# An antibody meets a DNA repair protein, one edit at a time

The starting design is an antibody Fv set against methylated-DNA--protein-cysteine methyltransferase from Chloroflexota. Its light chain (LC) rests mainly on target helices, while its heavy chain (HC) covers neighboring loops and meets two target arginines with acidic side chains.

Target: MGITFGTLTETPLGEISFYAGDNGLRRVAFTTLDVLKKTDDIEEIRPSLTGLETIGILLTELNEYLFGIRKSFSVKIDLTSIGEFQRQVLNMTAEIPYGQVRTYGELAKELGKPGASRAVGSALGSNPMPIVIPCHRVIGSDGGLRGYTDGIQTKAFLLSLEGHVVESGKVTKVLEH

Starting design: VH: QVQLQESGAEVMKPGASVKISCKATGYLIKYYDTEWVKQRPGHGLEWIGEIDPSSGETYYNEKFKGKATFTADTSSNTAYMQLSSLTSEDSAVYYCARDNFYFDYWGQGTTLTVSS VL: DIELTQSPATLSVTPGDSVSLSCRASQSVDNLLHWYQQKSHESPRLLIKYASDLESGIPSRFSGSGSGTDFTLSINSVETEDFGMYFCQQAFDYPVTFGGGTKLEIK

This is the structural model for those sequences.
């Protein structure tokens, strides 16, 4: 399988590394490229032509997003190795617009499982492509940030970038949409 | 360095109540749910429930509704579990744990002995 | 409730042996299955998250595999510090449940 890697070495969130294959973007991580390759036990045996195109698009789009210019991503994502429940959660999360938030309970209700807020949280915690799939836009019913696999400070930064006010671990500003 | 420090071992009589504390250092509890787990001798781990310390919202395993009550104090960075109407079946080790979508840090455990 | 069945209940091995521990869920939990180690008189320690992701600081001789209902924890070349209890846990649905555990002991 062909794999192409990319990195943004100097962002407000530190180094962001990612890789794509023949079916699109597969991974985004808040780490260095060397660490990502080791953690995922993955290397480029051969380049992917689709992967090269995907990485080129993401380099532009992610940079534009982090500087406040871009509000949505066009890069193709690959969820083919993701389980059915997690895929449903990630797909719903991908539809949350820039500058908006949803609660874990709201997503659980939309799945027809109103008591499954915890399973929704767990599925989001294993999100392979943070930012591009905006799991940071999912919060507690009181506005609380809850856990974030890549750190609460990262979640707070992303929410603030999108125009939310985050105080004492909660989203406190009501946005008109 | 994340650490959860539980209150010390307790010996209680049937019918009493006990309150177990779980003090966190190295993180703020308002950002993570706190989980409670029971382990009886020779038995596995049994999830009691969880609390979101920022809202006070709780979720209990049905088996422990009316037995366990969770509270939290974000200003002291401490979560609490109260067990009421104690019986010999409540004799166990009780753990608190931090929920980060998996239980990545655990308290050292609180041994509760209920005897007449 | 999602029931997790671990097998075998006990594994007796000599250091240097390689072993596999099984966890079977009563319904699919996708990859929302985690593994914990508990040594005698200690609290549980996270080993593997999301079925296959090794926790930071855990030796590479540990690995996990599976998805859906069937999961395996593997230890390649058991060391003396590995003896103890191993529990799987699902975080897919309420209530959170654990398997009954597998005891890894010296032969």
């Amino acid at each position: 399988m062909g794999i192409t890697f990319g990195t943004l070495t100097e962002t407000p969130l530190g180094e962001i590394s990612f890789y794509a294959g023949d079916n699109g973007l597969r991974r985004v991580a808040f780490t260095t490229l060397d660490v990502l390759k080791k953690t995922d036990d993955i290397e480029e045996i051969r380049p992917s032509l689709t992967g090269l195109e995907t990485i080129g698009i993401l380099l532009t789009e992610l940079n534009e997003y982090l500087f406040g210019i871009r509000k949505s991503f066009s890069v193709k994502i690959d969820l083919t190795s993701i389980g059915e429940f997690q895929r449903q959660v990630l797909n719903m999360t991908a539809e949350i617009p820039y500058g908006q938030v949803r609660t874990y309970g709201e997503l659980a209700k939309e799945l027809g499982k109103p008591g499954a807020s915890r399973a929704v949280g767990s599925a989001l915690g294993s999100n392979p492509m943070p930012i591009v799939i905006p799991c940071h836009r999912v919060i507690g019913s009181d506005g609380g940030l809850r856990g974030y696999t890549d750190g609460i400070q990262t979640k707070a930064f992303l929410l603030s970038l999108e125009g939310h006010v985050v105080e004492s671990g909660k989203v406190t500003k009501v946005l008109e949409h | 360095q994340v650490q959860l420090q539980e209150s010390g071992a307790e010996v209680m009589k049937p019918g009493a109540s006990v309150k177990i504390s779980c003090k966190a250092t190295g993180y703020l509890i308002k950002y993570y749910d706190t989980e409670w787990v029971k382990q009886r001798p020779g038995h596995g781990l049994e999830w009691i429930g969880e609390i979101d310390p920022s809202s006070g919202e709780t979720y209990y395993n049905e088996k422990f509704k009316g037995k366990a009550t969770f509270t939290a104090d974000t200003s002291s960075n401490t979560a609490y579990m109260q067990l009421s109407s104690l019986t010999s079946e409540d004799s166990a080790v009780y753990y608190c744990a931090r929920d980060n979508f998996y239980f990545d840090y655990w308290g050292q455990g609180t041994t509760l002995t209920v005897s007449s | 409730d999602i029931e997790l069945t671990q097998s075998p209940a006990t594994l007796s091995v000599t250091p240097g042996d390689s072993v596999s521990l099984s966890c079977r869920a009563s319904q699919s939990v996708d990859n929302l299955l985690h593994w914990y180690q508990q040594k005698s008189h200690e609290s549980p320690r996270l080993l593997i998250k999301y079925a296959s992701d090794l926790e930071s600081g855990i030796p590479s001789r540990f690995s996990g595999s599976g998805s859906g209902t069937d999961f395996t924890l593997s230890i390649n070349s058991v060391e003396t510090e590995d003896f103890g209890m191993y529990f799987c846990q699902q975080a897919f649905d309420y209530p959170v449940t654990f398997g009954g555990g597998t005891k890894l002991e010296i032969k």

Residues are numbered sequentially along each chain. All structures and binding effects described here are computed, and none is measured. Each design makes one edit to the parent, the best design so far.

## Contacts in CDR-L1, CDR-H1 and CDR-H2

Q: What does LC p.Asp30Arg do in CDR-L1?

A: It is expected to reduce affinity, so the parent stays. LC Asp30 lies against target Gly83 and Phe85 and hydrogen-bonds to the backbone of Gln86. A long, positive arginine may be unable to keep that bond, but its placement is too uncertain to tell.

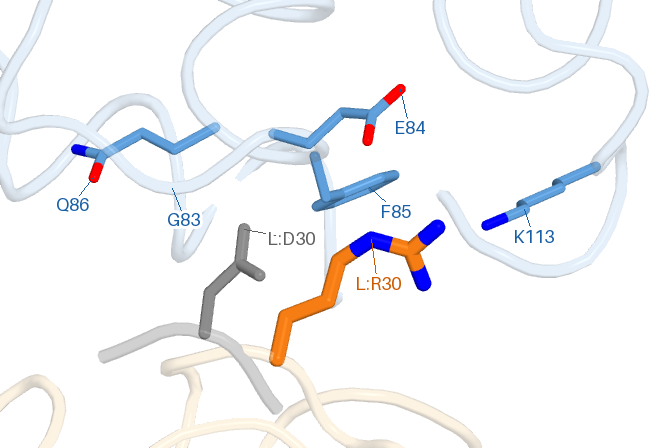
LC p.Asp30Arg near target Gly83, Phe85 and Gln86, with the old side chain gray, the new one orange and target residues blue. Here and below, any dashes link polar atoms that lie close in one sampled model; a bond that most other predictions lack is treated as absent in the text.

Q: How does HC p.Lys30Asn fare in CDR-H1?

A: Predicted binding is stronger, and this design becomes the parent. Lysine simply rests against target Ser168, whereas asparagine hydrogen-bonds to its backbone. The short amide seems a better match for this exposed main chain.

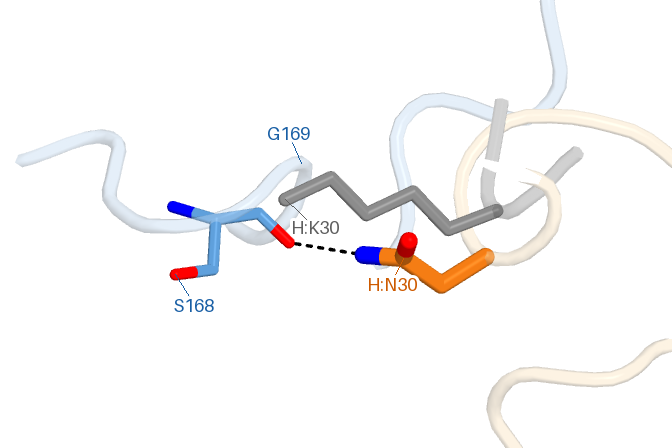
HC p.Lys30Asn beside target Ser168 and Gly169.

Q: What follows from HC p.Ser54Lys in CDR-H2?

A: The design is predicted to bind far more weakly and is dropped. In the parent, HC Ser54 touches target Lys170. No reliable arrangement emerges for the replacement, though crowding and repulsion between the lysines are plausible causes.

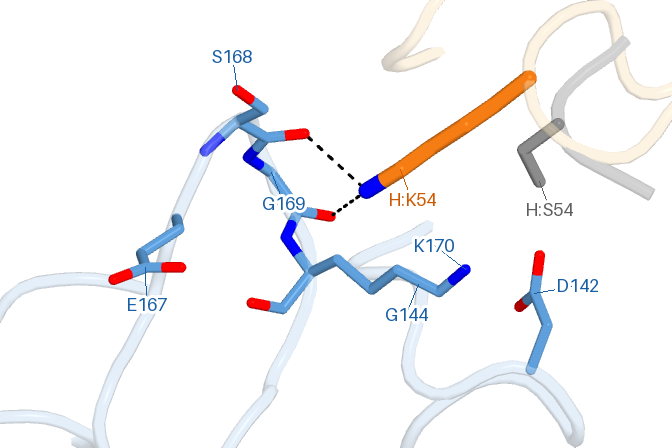
HC p.Ser54Lys with target Asp142, Ser168 and Lys170.

Q: What happens with HC p.Tyr32Pro in CDR-H1?

A: The edit is predicted to destabilize the complex, so tyrosine stays. HC Tyr32 sits against target Gly147. Proline removes the aromatic ring and restricts the backbone, and either could matter, but the resulting contacts are uncertain.

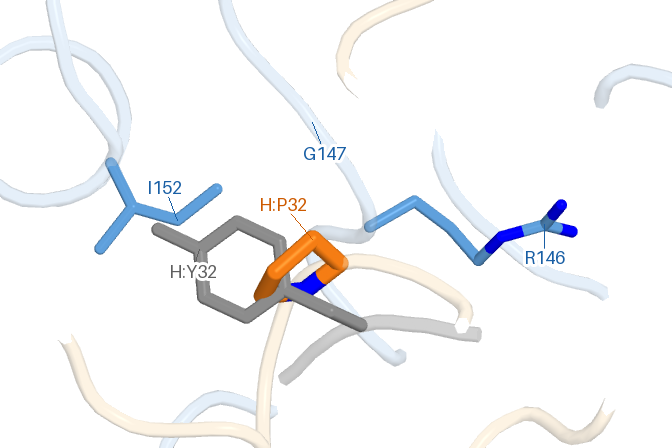
HC p.Tyr32Pro near target Arg146, Gly147 and Ile152.

## The light chain and the target helices

Q: How does LC p.Asp30Met compare with the parent?

A: Predicted binding is weaker, and aspartate is retained. Its hydrogen bond to the target Gln86 backbone is one that methionine's side chain is poorly equipped to make. The new geometry is unresolved, but both replacements tried here suggest that a short hydrogen-bond acceptor suits this spot.

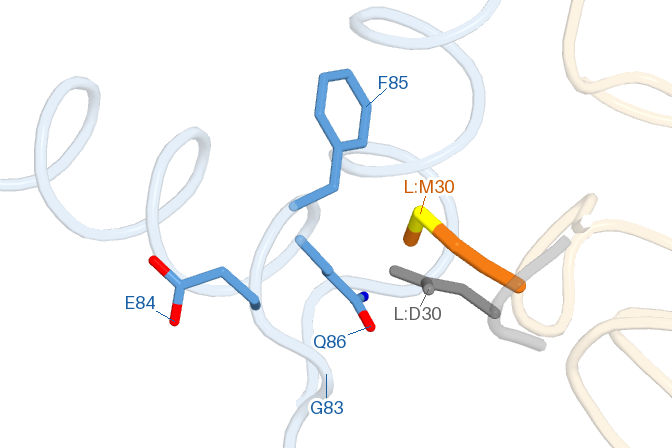
LC p.Asp30Met alongside target Gly83, Glu84, Phe85 and Gln86.

Q: What is the effect of LC p.Val96His in CDR-L3?

A: It is expected to reduce affinity and is not kept. Histidine preserves valine's contact with target Arg118 and adds a hydrogen bond to it. Elsewhere, however, HC Tyr31 loses its backbone-to-backbone hydrogen bond with target Gly147. The larger residue may shift the interface, costing more than the new bond supplies.

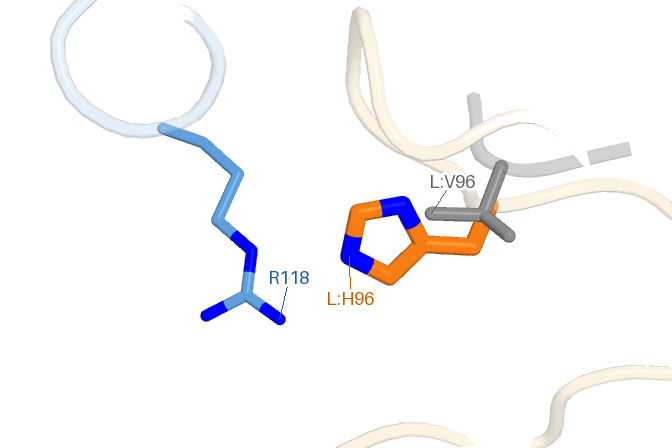
HC and LC share this interface, where LC p.Val96His is drawn with target Arg118.

## Around target Arg146 and Ser122

Q: What does HC p.Asp52Tyr do in CDR-H2?

A: This design is predicted to bind far more tightly and becomes the parent. Aspartate forms a salt bridge with target Arg146 but also sits near the negative target Asp142. Tyrosine instead lies against target Gly144 and Arg146 and hydrogen-bonds to the backbones of Leu145, Arg146 and Gly169. Added packing, backbone bonds and relief from repulsion probably outweigh the lost salt bridge.

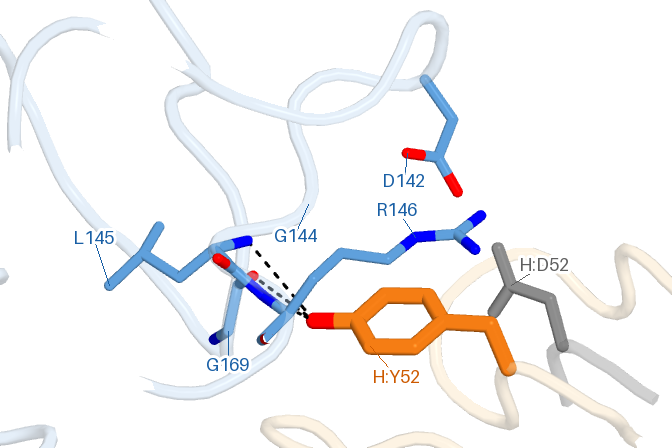
HC p.Asp52Tyr among target Asp142, Gly144, Leu145, Arg146 and Gly169.

Q: How does LC p.Leu32Phe fare in CDR-L1?

A: It is predicted to stabilize the complex and is carried forward. Leucine touches target Ala119 and Ser122, and phenylalanine extends that reach to Phe85 and Ala123. LC Tyr50 also gains contact with target Ser122, while LC Val96 loses touch with target Arg118. The broad ring appears to cover this helical surface more fully.

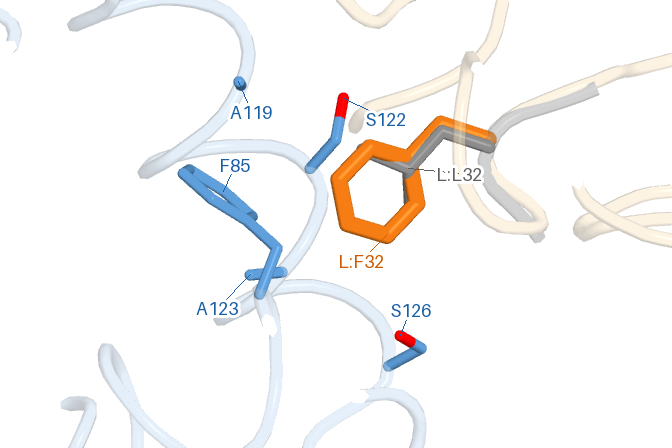
LC p.Leu32Phe with target Phe85, Ala119, Ser122 and Ala123.

## The heavy chain edge near target Ser168

Q: What comes of HC p.Leu28Asp in CDR-H1?

A: The edit is expected to enhance affinity, and it joins the parent. Neither residue makes a lasting contact with the target. HC Asn30 and Tyr31 gain packing against target Ser168, while HC Glu50 loses its salt bridge to target Arg118. An indirect effect on the loop is possible, but the contacts do not settle the cause.

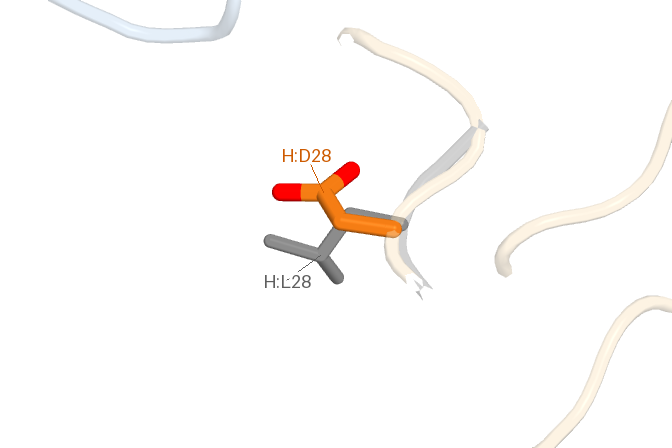
HC p.Leu28Asp, with no target residue close enough to be drawn.

Q: What about HC p.Ser54Thr in CDR-H2?

A: Predicted binding is weaker, so serine remains. Both residues hydrogen-bond to the target Ser168 backbone and touch Lys170. HC Tyr31 loses contact with target Ser168, while the HC Glu50 salt bridge returns. Together with the lysine design, this suggests little tolerance for extra bulk, although the unchanged local contacts offer no clear explanation.

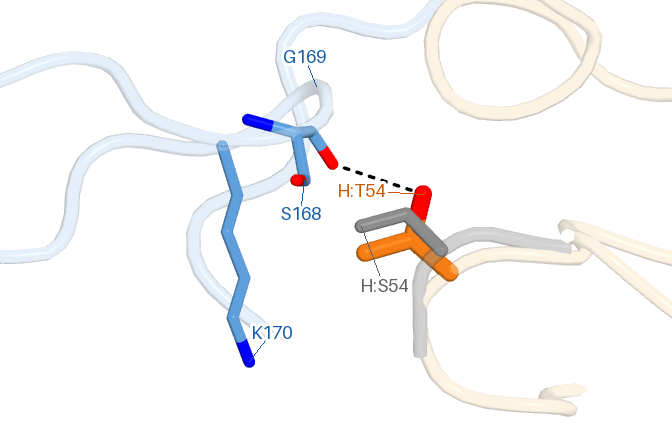
HC p.Ser54Thr next to target Ser168, Gly169 and Lys170.

## The surface around target Gly147

Q: What happens with HC p.Phe101Leu in CDR-H3?

A: It is expected to reduce affinity sharply, and the parent stands. Phenylalanine spans target Gly121 and Gly125 on a helix and Gly147 and Tyr148 on a loop. Leucine reaches only Gly125. Contacts with target Arg118 return elsewhere, while some with Ser168 and Lys170 disappear. Glycines leave the backbone exposed, and a flat ring probably covers it better than a branched side chain.

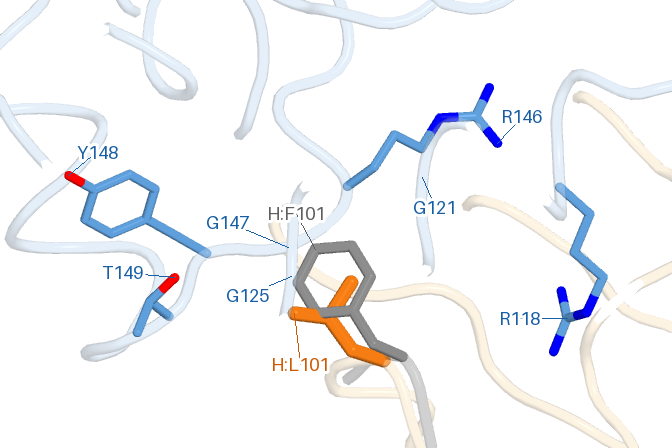
HC p.Phe101Leu among target Gly121, Gly125, Gly147 and Tyr148.

Q: How does HC p.Tyr32Phe compare in CDR-H1?

A: Predicted binding is about the same, so the parent keeps tyrosine. Either ring touches target Gly147 and Ile152. The hydroxyl seems dispensable, and the earlier proline result is consistent with a role for the ring.

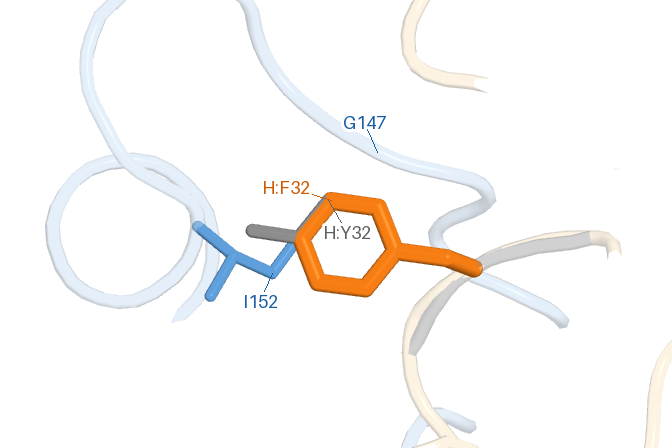
HC p.Tyr32Phe beside target Gly147 and Ile152.

## The Ser122 helix and the Arg146 loop

Q: What is the effect of LC p.Phe32Leu, which restores the starting residue?

A: The design is predicted to bind more weakly and is set aside. Leucine keeps target Ala119 and Ser122 but gives up Phe85 and Ala123, and LC Tyr50 loses its packing against Ser122. Although the HC Glu50 salt bridge returns, the ring's wider coverage appears to matter more.

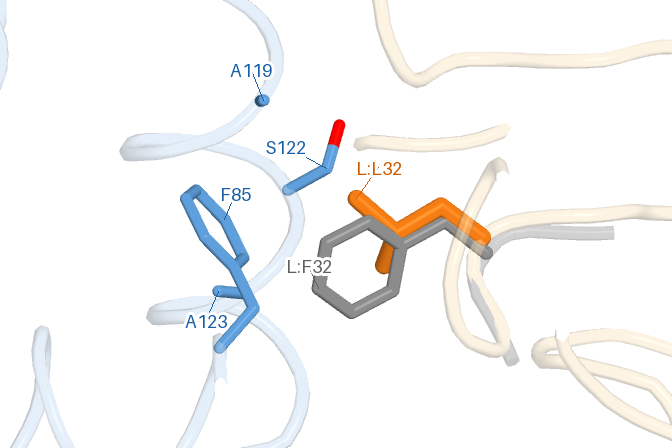
LC p.Phe32Leu near target Phe85, Ala119, Ser122 and Ala123.

Q: What does HC p.Tyr52Glu do in CDR-H2?

A: It is predicted to destabilize the complex, so tyrosine stays. Glutamate still touches target Arg146, but loses the Gly144 contact and tyrosine's backbone hydrogen bonds, and puts negative charge near target Asp142. HC Ser54 also loses its bond to target Ser168, and HC Glu57 moves out of range of both target Arg146 and Asp142. As with aspartate, an acid seems a poorer match here than a neutral, hydrogen-bonding ring.

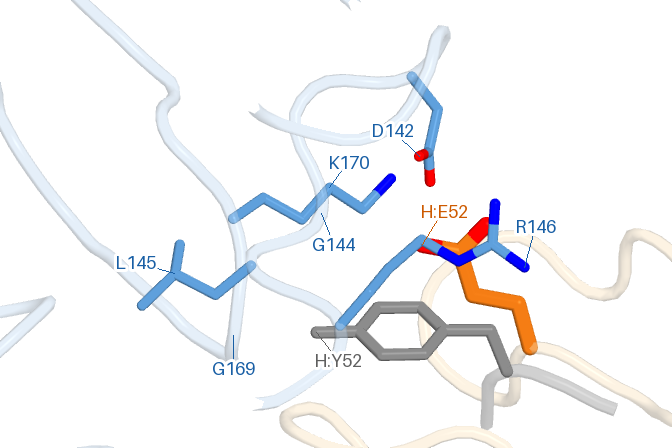
HC p.Tyr52Glu with target Asp142, Gly144, Leu145, Arg146 and Gly169.

## The whole interface

The best design carries HC p.Leu28Asp, HC p.Lys30Asn, HC p.Asp52Tyr and LC p.Leu32Phe. It is predicted to bind far more tightly than the starting design, and its interface is modelled with confidence.

Final design: VH: QVQLQESGAEVMKPGASVKISCKATGYDINYYDTEWVKQRPGHGLEWIGEIYPSSGETYYNEKFKGKATFTADTSSNTAYMQLSSLTSEDSAVYYCARDNFYFDYWGQGTTLTVSS VL: DIELTQSPATLSVTPGDSVSLSCRASQSVDNFLHWYQQKSHESPRLLIKYASDLESGIPSRFSGSGSGTDFTLSINSVETEDFGMYFCQQAFDYPVTFGGGTKLEIK

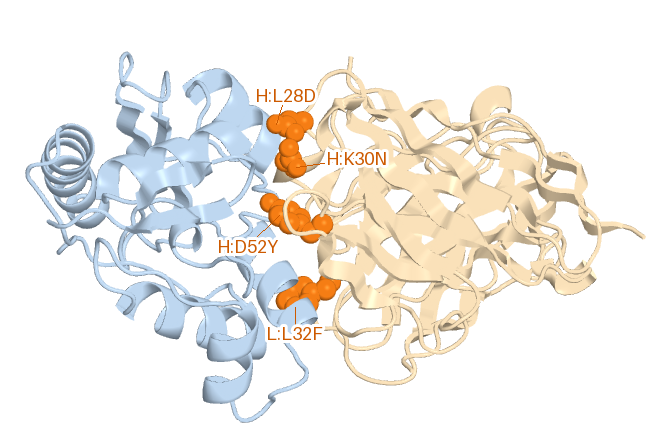
The final complex, with the target pale blue, the binder pale orange and side chains that differ from the start as orange spheres.

Against this target, the predictions favor aromatic rings over exposed backbone and small residues. HC Tyr52 packs and hydrogen-bonds along the target Arg146 loop, HC Phe101 bridges helix and loop, and LC Phe32 covers the patch between target Phe85 and Ala123. At HC position 32, tyrosine and phenylalanine serve about equally.

Around those rings, the predictions favor short polar residues: HC Asn30, HC Ser54, LC Asp30 and, for unclear reasons, HC Asp28. The modelled interface also retains the backbone bond from HC Tyr31 to target Gly147, and salt bridges from HC Asp33 to target Arg146 and HC Asp99 to target Arg118, though none of these binder positions is edited.

The predictions disfavor acids at HC position 52, larger side chains at HC 54, proline at HC 32, histidine at LC 96, long side chains at LC 30, and leucine in place of the rings at HC 101 or LC 32.